# Substitutions in a minibinder against a Cellvibrio DUF2383 domain-containing protein

The target was a DUF2383 domain-containing protein from Cellvibrio.

Target sequence: MFRLLSDTEVALNELLIACRESIDHYQDATELVENPDIADIFLEAAKNKKLFLARLEIAIRDLGDLPSVPDPDKETGEMMLHHLGAALSADYTNEALAQRISAEEHILALINAARTTNPNPSCMHLLNDLSKHSENTIEKLTAHH

Starting binder sequence: STRELKREIREAIRSAGGDPRERYESVRERLRARVARGDRVARRFLVQIERIFERFRRRYRRAGDDDDEEDAYEDLIELLARYLRQD

A model of the two together, with the target as the first chain:
Amino acid sequence: MFRLLSDTEVALNELLIACRESIDHYQDATELVENPDIADIFLEAAKNKKLFLARLEIAIRDLGDLPSVPDPDKETGEMMLHHLGAALSADYTNEALAQRISAEEHILALINAARTTNPNPSCMHLLNDLSKHSENTIEKLTAHH
Amino acid sequence: STRELKREIREAIRSAGGDPRERYESVRERLRARVARGDRVARRFLVQIERIFERFRRRYRRAGDDDDEEDAYEDLIELLARYLRQD
Repeated sequence: MFRLLSDTEVALNELLIACRESIDHYQDATELVENPDIADIFLEAAKNKKLFLARLEIAIRDLGDLPSVPDPDKETGEMMLHHLGAALSADYTNEALAQRISAEEHILALINAARTTNPNPSCMHLLNDLSKHSENTIEKLTAHH
Repeated sequence: STRELKREIREAIRSAGGDPRERYESVRERLRARVARGDRVARRFLVQIERIFERFRRRYRRAGDDDDEEDAYEDLIELLARYLRQD
């Protein structure tokens, strides 16, 4: 018999998944982008988001839940074909910047949704720190977009 | 150009015979030659095929496949064949 998950547990796990996906995409994009300033922004964003991911996992375990793990086989053959085609694109860097900005905006929306669940003060502090990180990252990405 | 690169990849696969590993290495060799001449598109393509190969291999390894590397070569060459059929 599974216990009912709180709204906070649901919201934090959705945020966790989005953060994991964002880290993976930053790491992939870092290797493909030729502008070293943009590559450094992607690499630093991935590194910092991994630190937030660890804090988020602790917060989820403290609520008595198990952190969600994204399906590692989620990428389909059609997605892989798209990635091969994108590698040939003259606009790759600009598209990657736009996609990363959109992903950070999605993370901000998930943070706001988690705040509305009235989490404990420690979790609220984490959400505020992550929000500042995402806002700063958007600012840096937008400056190159 | 993209058409020139796709043509060269087709030739690399055809010239290597039927073994997926040899086909993959033939494609990598041709791409590396272009990368050495400063071809940025070839570099991005090479990075992507290598990352996709490792993703296939990890998937097979997680599934308990002792032949994970060979199966990954087969899947990657199949994926390249699908990509190249697009006109």

All structures and binding effects described here were computed and would need to be confirmed by experiment.

## The hydrophobic patch and its rim

Modeling suggested that, with the substitutions I49L and L79K, the starting binder lost affinity for the target. Binder I49, in helix 3, had only grazed target L84, whereas L79, in helix 4, had rested against target M80, L81 and L84. The mutant could not be placed reliably and was discarded. A charged lysine on this nonpolar patch was the likelier cause, although the substitutions were not tested separately.

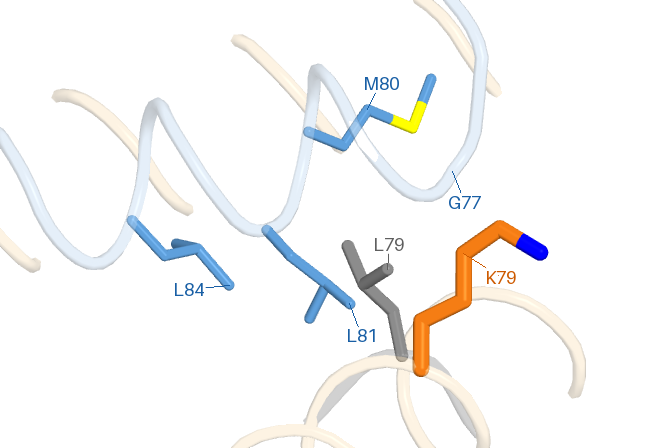
L79K laid onto the parent's pose, with the old side chain in gray, the new one in orange, and target G77, M80, L81 and L84 in blue. Each close-up shows one of several predicted models, with close polar atoms joined by dashes; the text goes by what most predictions agree on, which may be fewer bonds.

For the T2V/V47I mutant, predicted affinity rose relative to the parent. Binder position 2, in helix 1, stayed against target L88, while the longer I47 in helix 3 reached target E31 as well as L32. Binder R51 gained a hydrogen bond to the backbone of target D28, and binder R55 lost its packing against target M80. Added nonpolar surface at either position may have helped. This mutant became the parent.

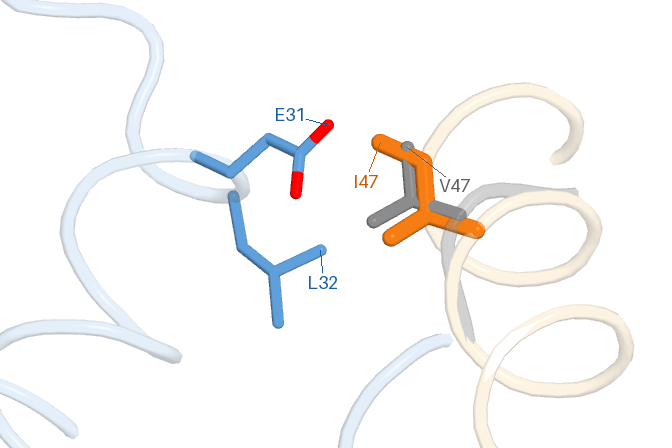
V47I beside target E31 and L32.

The V2T/Q86N mutant was predicted to bind about as tightly as the parent. Threonine met target L88 as valine had, and shortening binder loop residue 86 removed only a marginal contact with target L81. This hinted that V47I had mattered more than T2V in the preceding gain. The parent was retained.

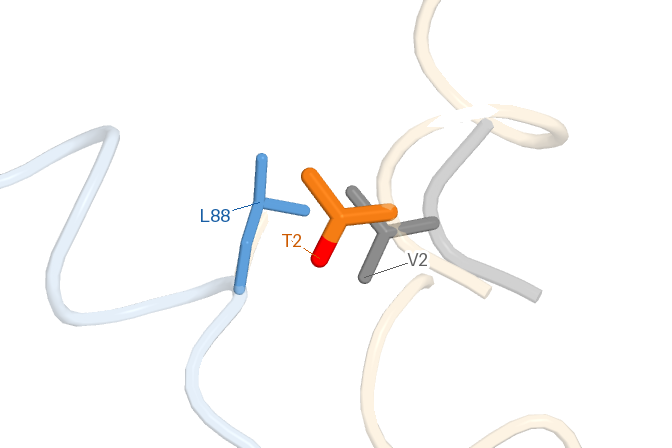
V2T beside target L88.

Relative to the parent, R43P was predicted to bind far worse. Binder R43 had formed a hydrogen bond to the backbone of target E31, and the mutant yielded no dependable complex. Proline lacks the amide hydrogen that a helix needs, so it may also have distorted helix 3 and displaced neighboring interface residues. R43 was kept.

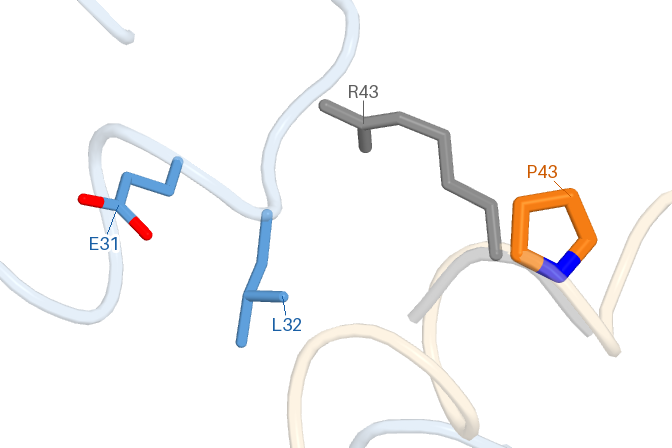
R43P near target E31 and L32.

The computed consequence of R51K with L79W was much weaker binding. In the parent, R51 had touched target D28, hydrogen-bonded to its backbone and formed a salt bridge with target E31, while L79 had covered target M80, L81 and L84. No credible binding arrangement emerged, and the pair was dropped. Tryptophan may have been too bulky, but its effect could not be separated from that of the lysine.

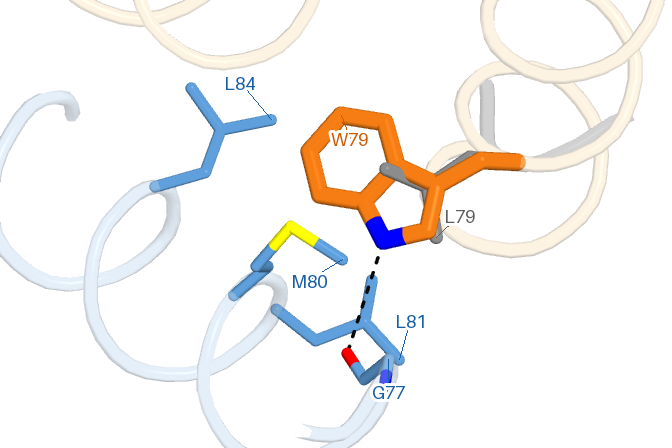
L79W with target G77, M80, L81 and L84.

Swapping in R44Y left a far weaker predicted binder. R44 had lain against target L32, A87 and Y92, paired with target E34, and hydrogen-bonded to the target backbone at A87 and S89. Tyrosine presumably could not supply this combination of flexible reach, charge and hydrogen-bond donors. The mutant had no well-defined placement and was rejected.

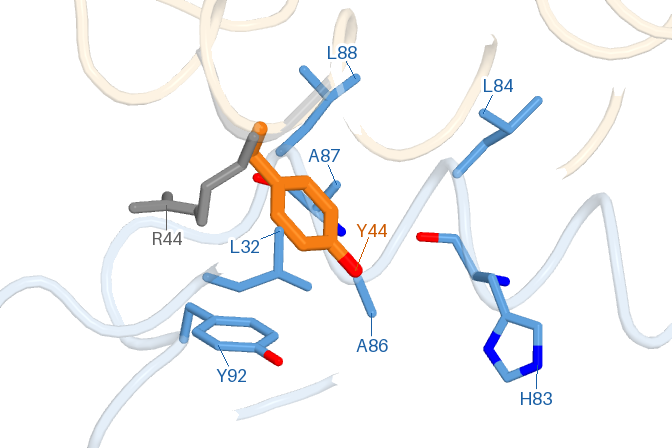
R44Y laid onto the parent's pose, among target residues including L32, A87, L88 and Y92.

Modeling suggested that the binder retained its affinity with I49T. Isoleucine and threonine both merely brushed target L84, so position 49 appeared to contribute little. A new hydrogen bond from binder Q48 to the backbone of target H83 brought no evident benefit, and the parent was unchanged.

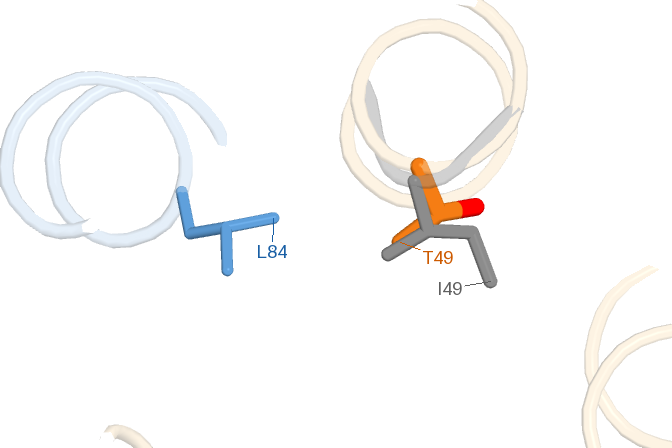
I49T near target L84.

For the Y83A mutant, predicted affinity rose sharply. The tyrosine, in binder helix 4, had contacted target L84, G85 and L88, whereas alanine touched only L84. Binder R51 exchanged its contacts with target D28 for a salt bridge to E75, binder R55 regained target M80, and binder Q48 left target A87. These contacts did not readily explain so large a gain, though the bulky ring may have hindered seating against the target helix. Y83A was carried forward.

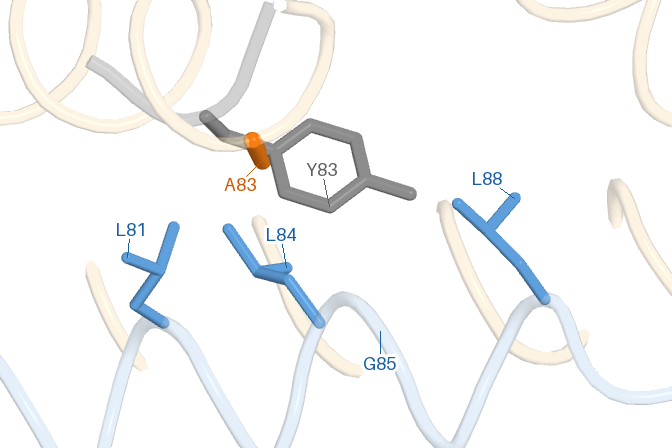
Y83A facing target L81, L84, G85 and L88.

## Helix 3 and its neighbors at the acidic surface

The L46A/R51K mutant was predicted to bind less tightly than the new parent and was set aside. Binder position 46 made no persistent target contact before or after. R51 had paired with target E75 and hydrogen-bonded to target H83, whereas lysine paired with target D28 and E31. Charge alone may not have replaced arginine's hydrogen-bonding geometry, or the loss of L46 may have loosened the binder's own fold.

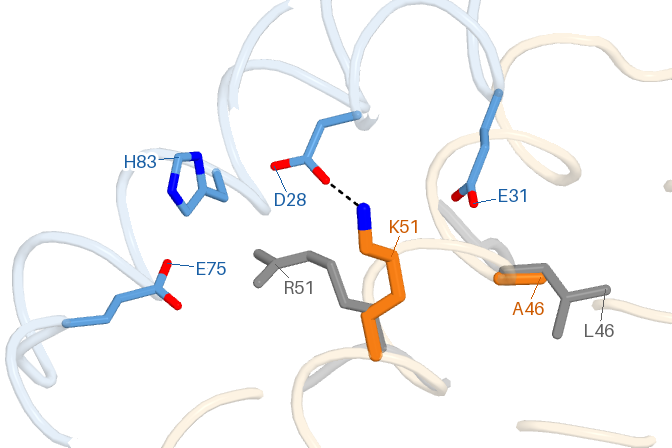
R51K and L46A with target D28, E31, E75 and H83.

Compared with the parent, R40V/F45N bound far worse in the prediction. Binder position 40 still touched target E34. F45 had packed against target L84 and L88, while asparagine kept L88, lost L84, and met A87 through packing and a backbone hydrogen bond. Binder V41 also lost target L88, and binder R51 its bridge to target E75. A small polar group was plausibly a poor replacement for a ring among leucines, although R40V may have contributed. Neither was kept.

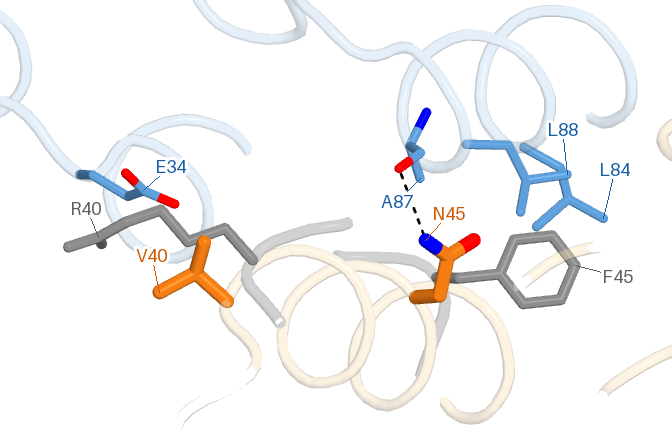
F45N and R40V with target E34, L84, A87 and L88.

The modeled consequence of I52L with L79I was weaker binding. Binder position 52 kept its contacts with target M80 and L84, but isoleucine at 79 met target G77, M80 and L81 and no longer reached L84. The bridge from binder R51 to target E75 also disappeared. Because both substitutions preserved size and hydrophobicity, side-chain shape seemed to matter at one or both sites. The parent was retained.

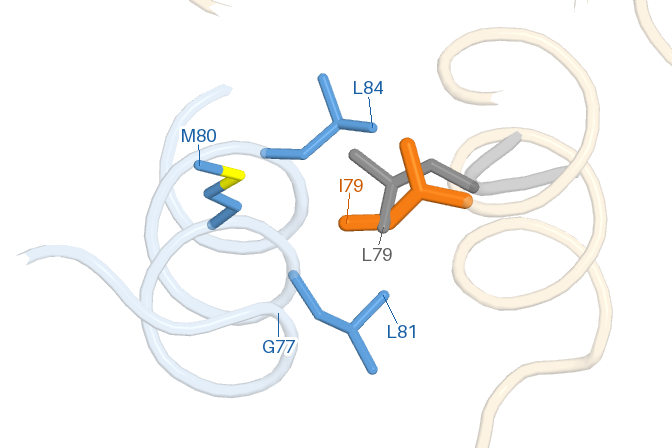
L79I against target G77, M80, L81 and L84.

Introducing R51S made the binder much weaker in the prediction. Serine hydrogen-bonded to target D28 but did not replace arginine's interactions with target E75 and H83. Farther along helix 3, R55 lost its salt bridge to target E75, and R59 its packing on target D73. A long, positive side chain thus appeared better suited to this acidic surface, and R51 stayed.

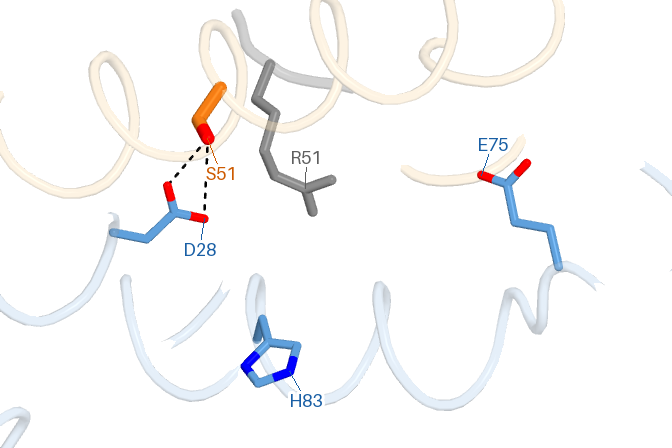
R51S with target D28, E75 and H83.

Modeling indicated that the binder lost affinity with V41A and R59M. Alanine barely reached target L88, on which valine had rested. Methionine still touched target D73 but lacked arginine's salt bridge to it and its hydrogen bond to the backbone of target E75. Either loss could have explained the decline, and the pair was discarded.

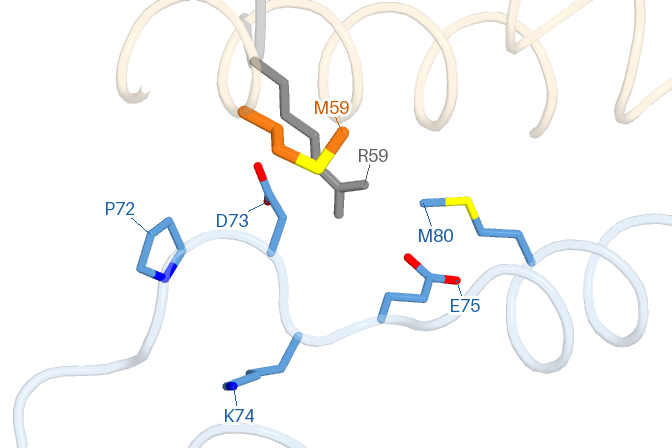
R59M near target P72, D73, K74, E75 and M80.

For the Q48M/Q86M mutant, computed affinity rose. Binder Q48 had packed only against target L32, whereas methionine contacted target D28, L32, H83 and A87. Binder position 86 made no lasting target contact, so the flexible, nonpolar M48 was the likelier contributor, though it was not tested alone. The binder also shifted, bringing L5 onto target L88 and F45 onto target A87, while R51 switched its salt bridge from target E75 to D28. Both substitutions passed into the parent.

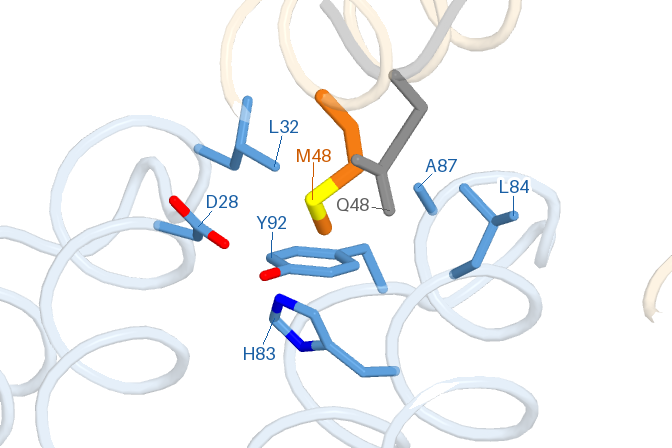
Q48M among target D28, L32, H83, L84, A87 and Y92.

The F56N mutant was predicted to bind about as tightly as this parent. The binder's phenylalanine had only skimmed target M80, and asparagine lay against target loop residue P72 instead. The ring therefore seemed dispensable, but the substitution was not adopted.

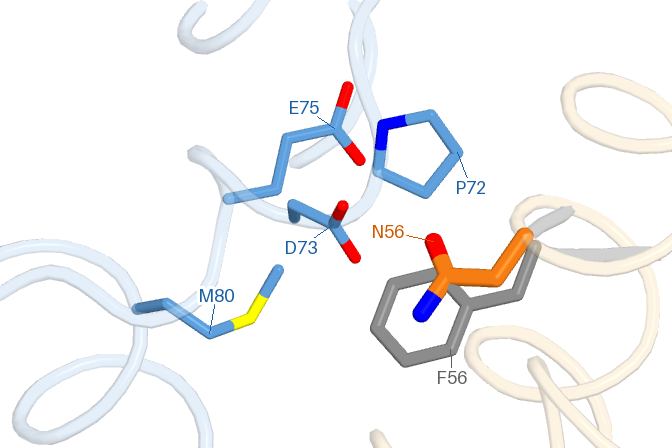
F56N near target P72, D73, E75 and M80.

Relative to the parent, R55H was expected to bind worse. Binder R55 had formed salt bridges with target D24 and D28, whereas the shorter, largely neutral histidine rested against target E75 and M80. The binder moved, separating L5 from target L88, F45 from target A87 and M48 from target D28. The arginine's bridges may therefore have held the parent's orientation, and R55 was retained.

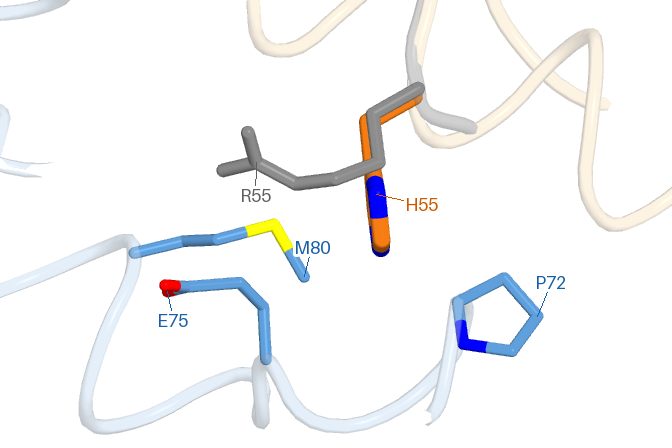
R55H with target P72, E75 and M80, the parent laid onto the mutant's pose.

## The interface as a whole

The best design carried T2V, V47I, Q48M, Y83A and Q86M. It was predicted to bind far better than the starting binder, and its interface was modeled with confidence.

Final binder sequence: SVRELKREIREAIRSAGGDPRERYESVRERLRARVARGDRVARRFLIMIERIFERFRRRYRRAGDDDDEEDAYEDLIELLARALRMD

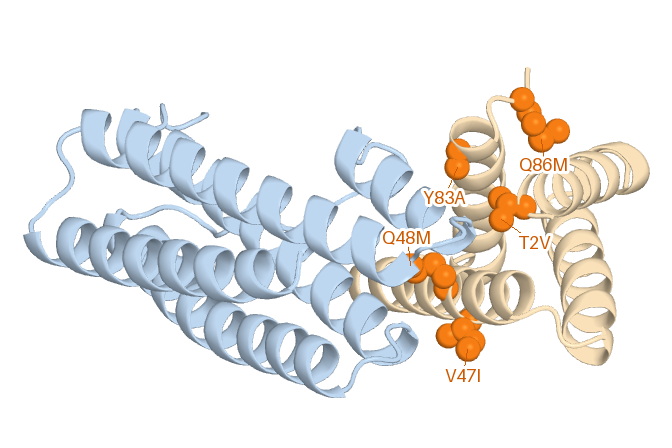
The final complex, with the target in pale blue, the binder in pale orange, and side chains that differ from the start as orange spheres.

The predictions favored a binder that covered target L32, M80, L84, A87 and L88 with well-fitted nonpolar side chains: phenylalanine at 45, isoleucine at 47, methionine at 48 and leucine at 79, each inferred from paired substitutions. At binder position 83, a small alanine was strongly preferred to tyrosine. Around this patch, they favored arginine at 44, reaching the target backbone at A87 and S89, and at 51, 55 and perhaps 59, facing acidic target residues such as D24 and D28.

Binder positions 2, 49, 56 and 86 appeared tolerant of the residues tried. The predictions argued against proline at 43, tyrosine at 44 and shorter, uncharged replacements for R51 or R55. Less directly, they also disfavored a polar residue at 45 and a charged, bulky or differently branched one at 79.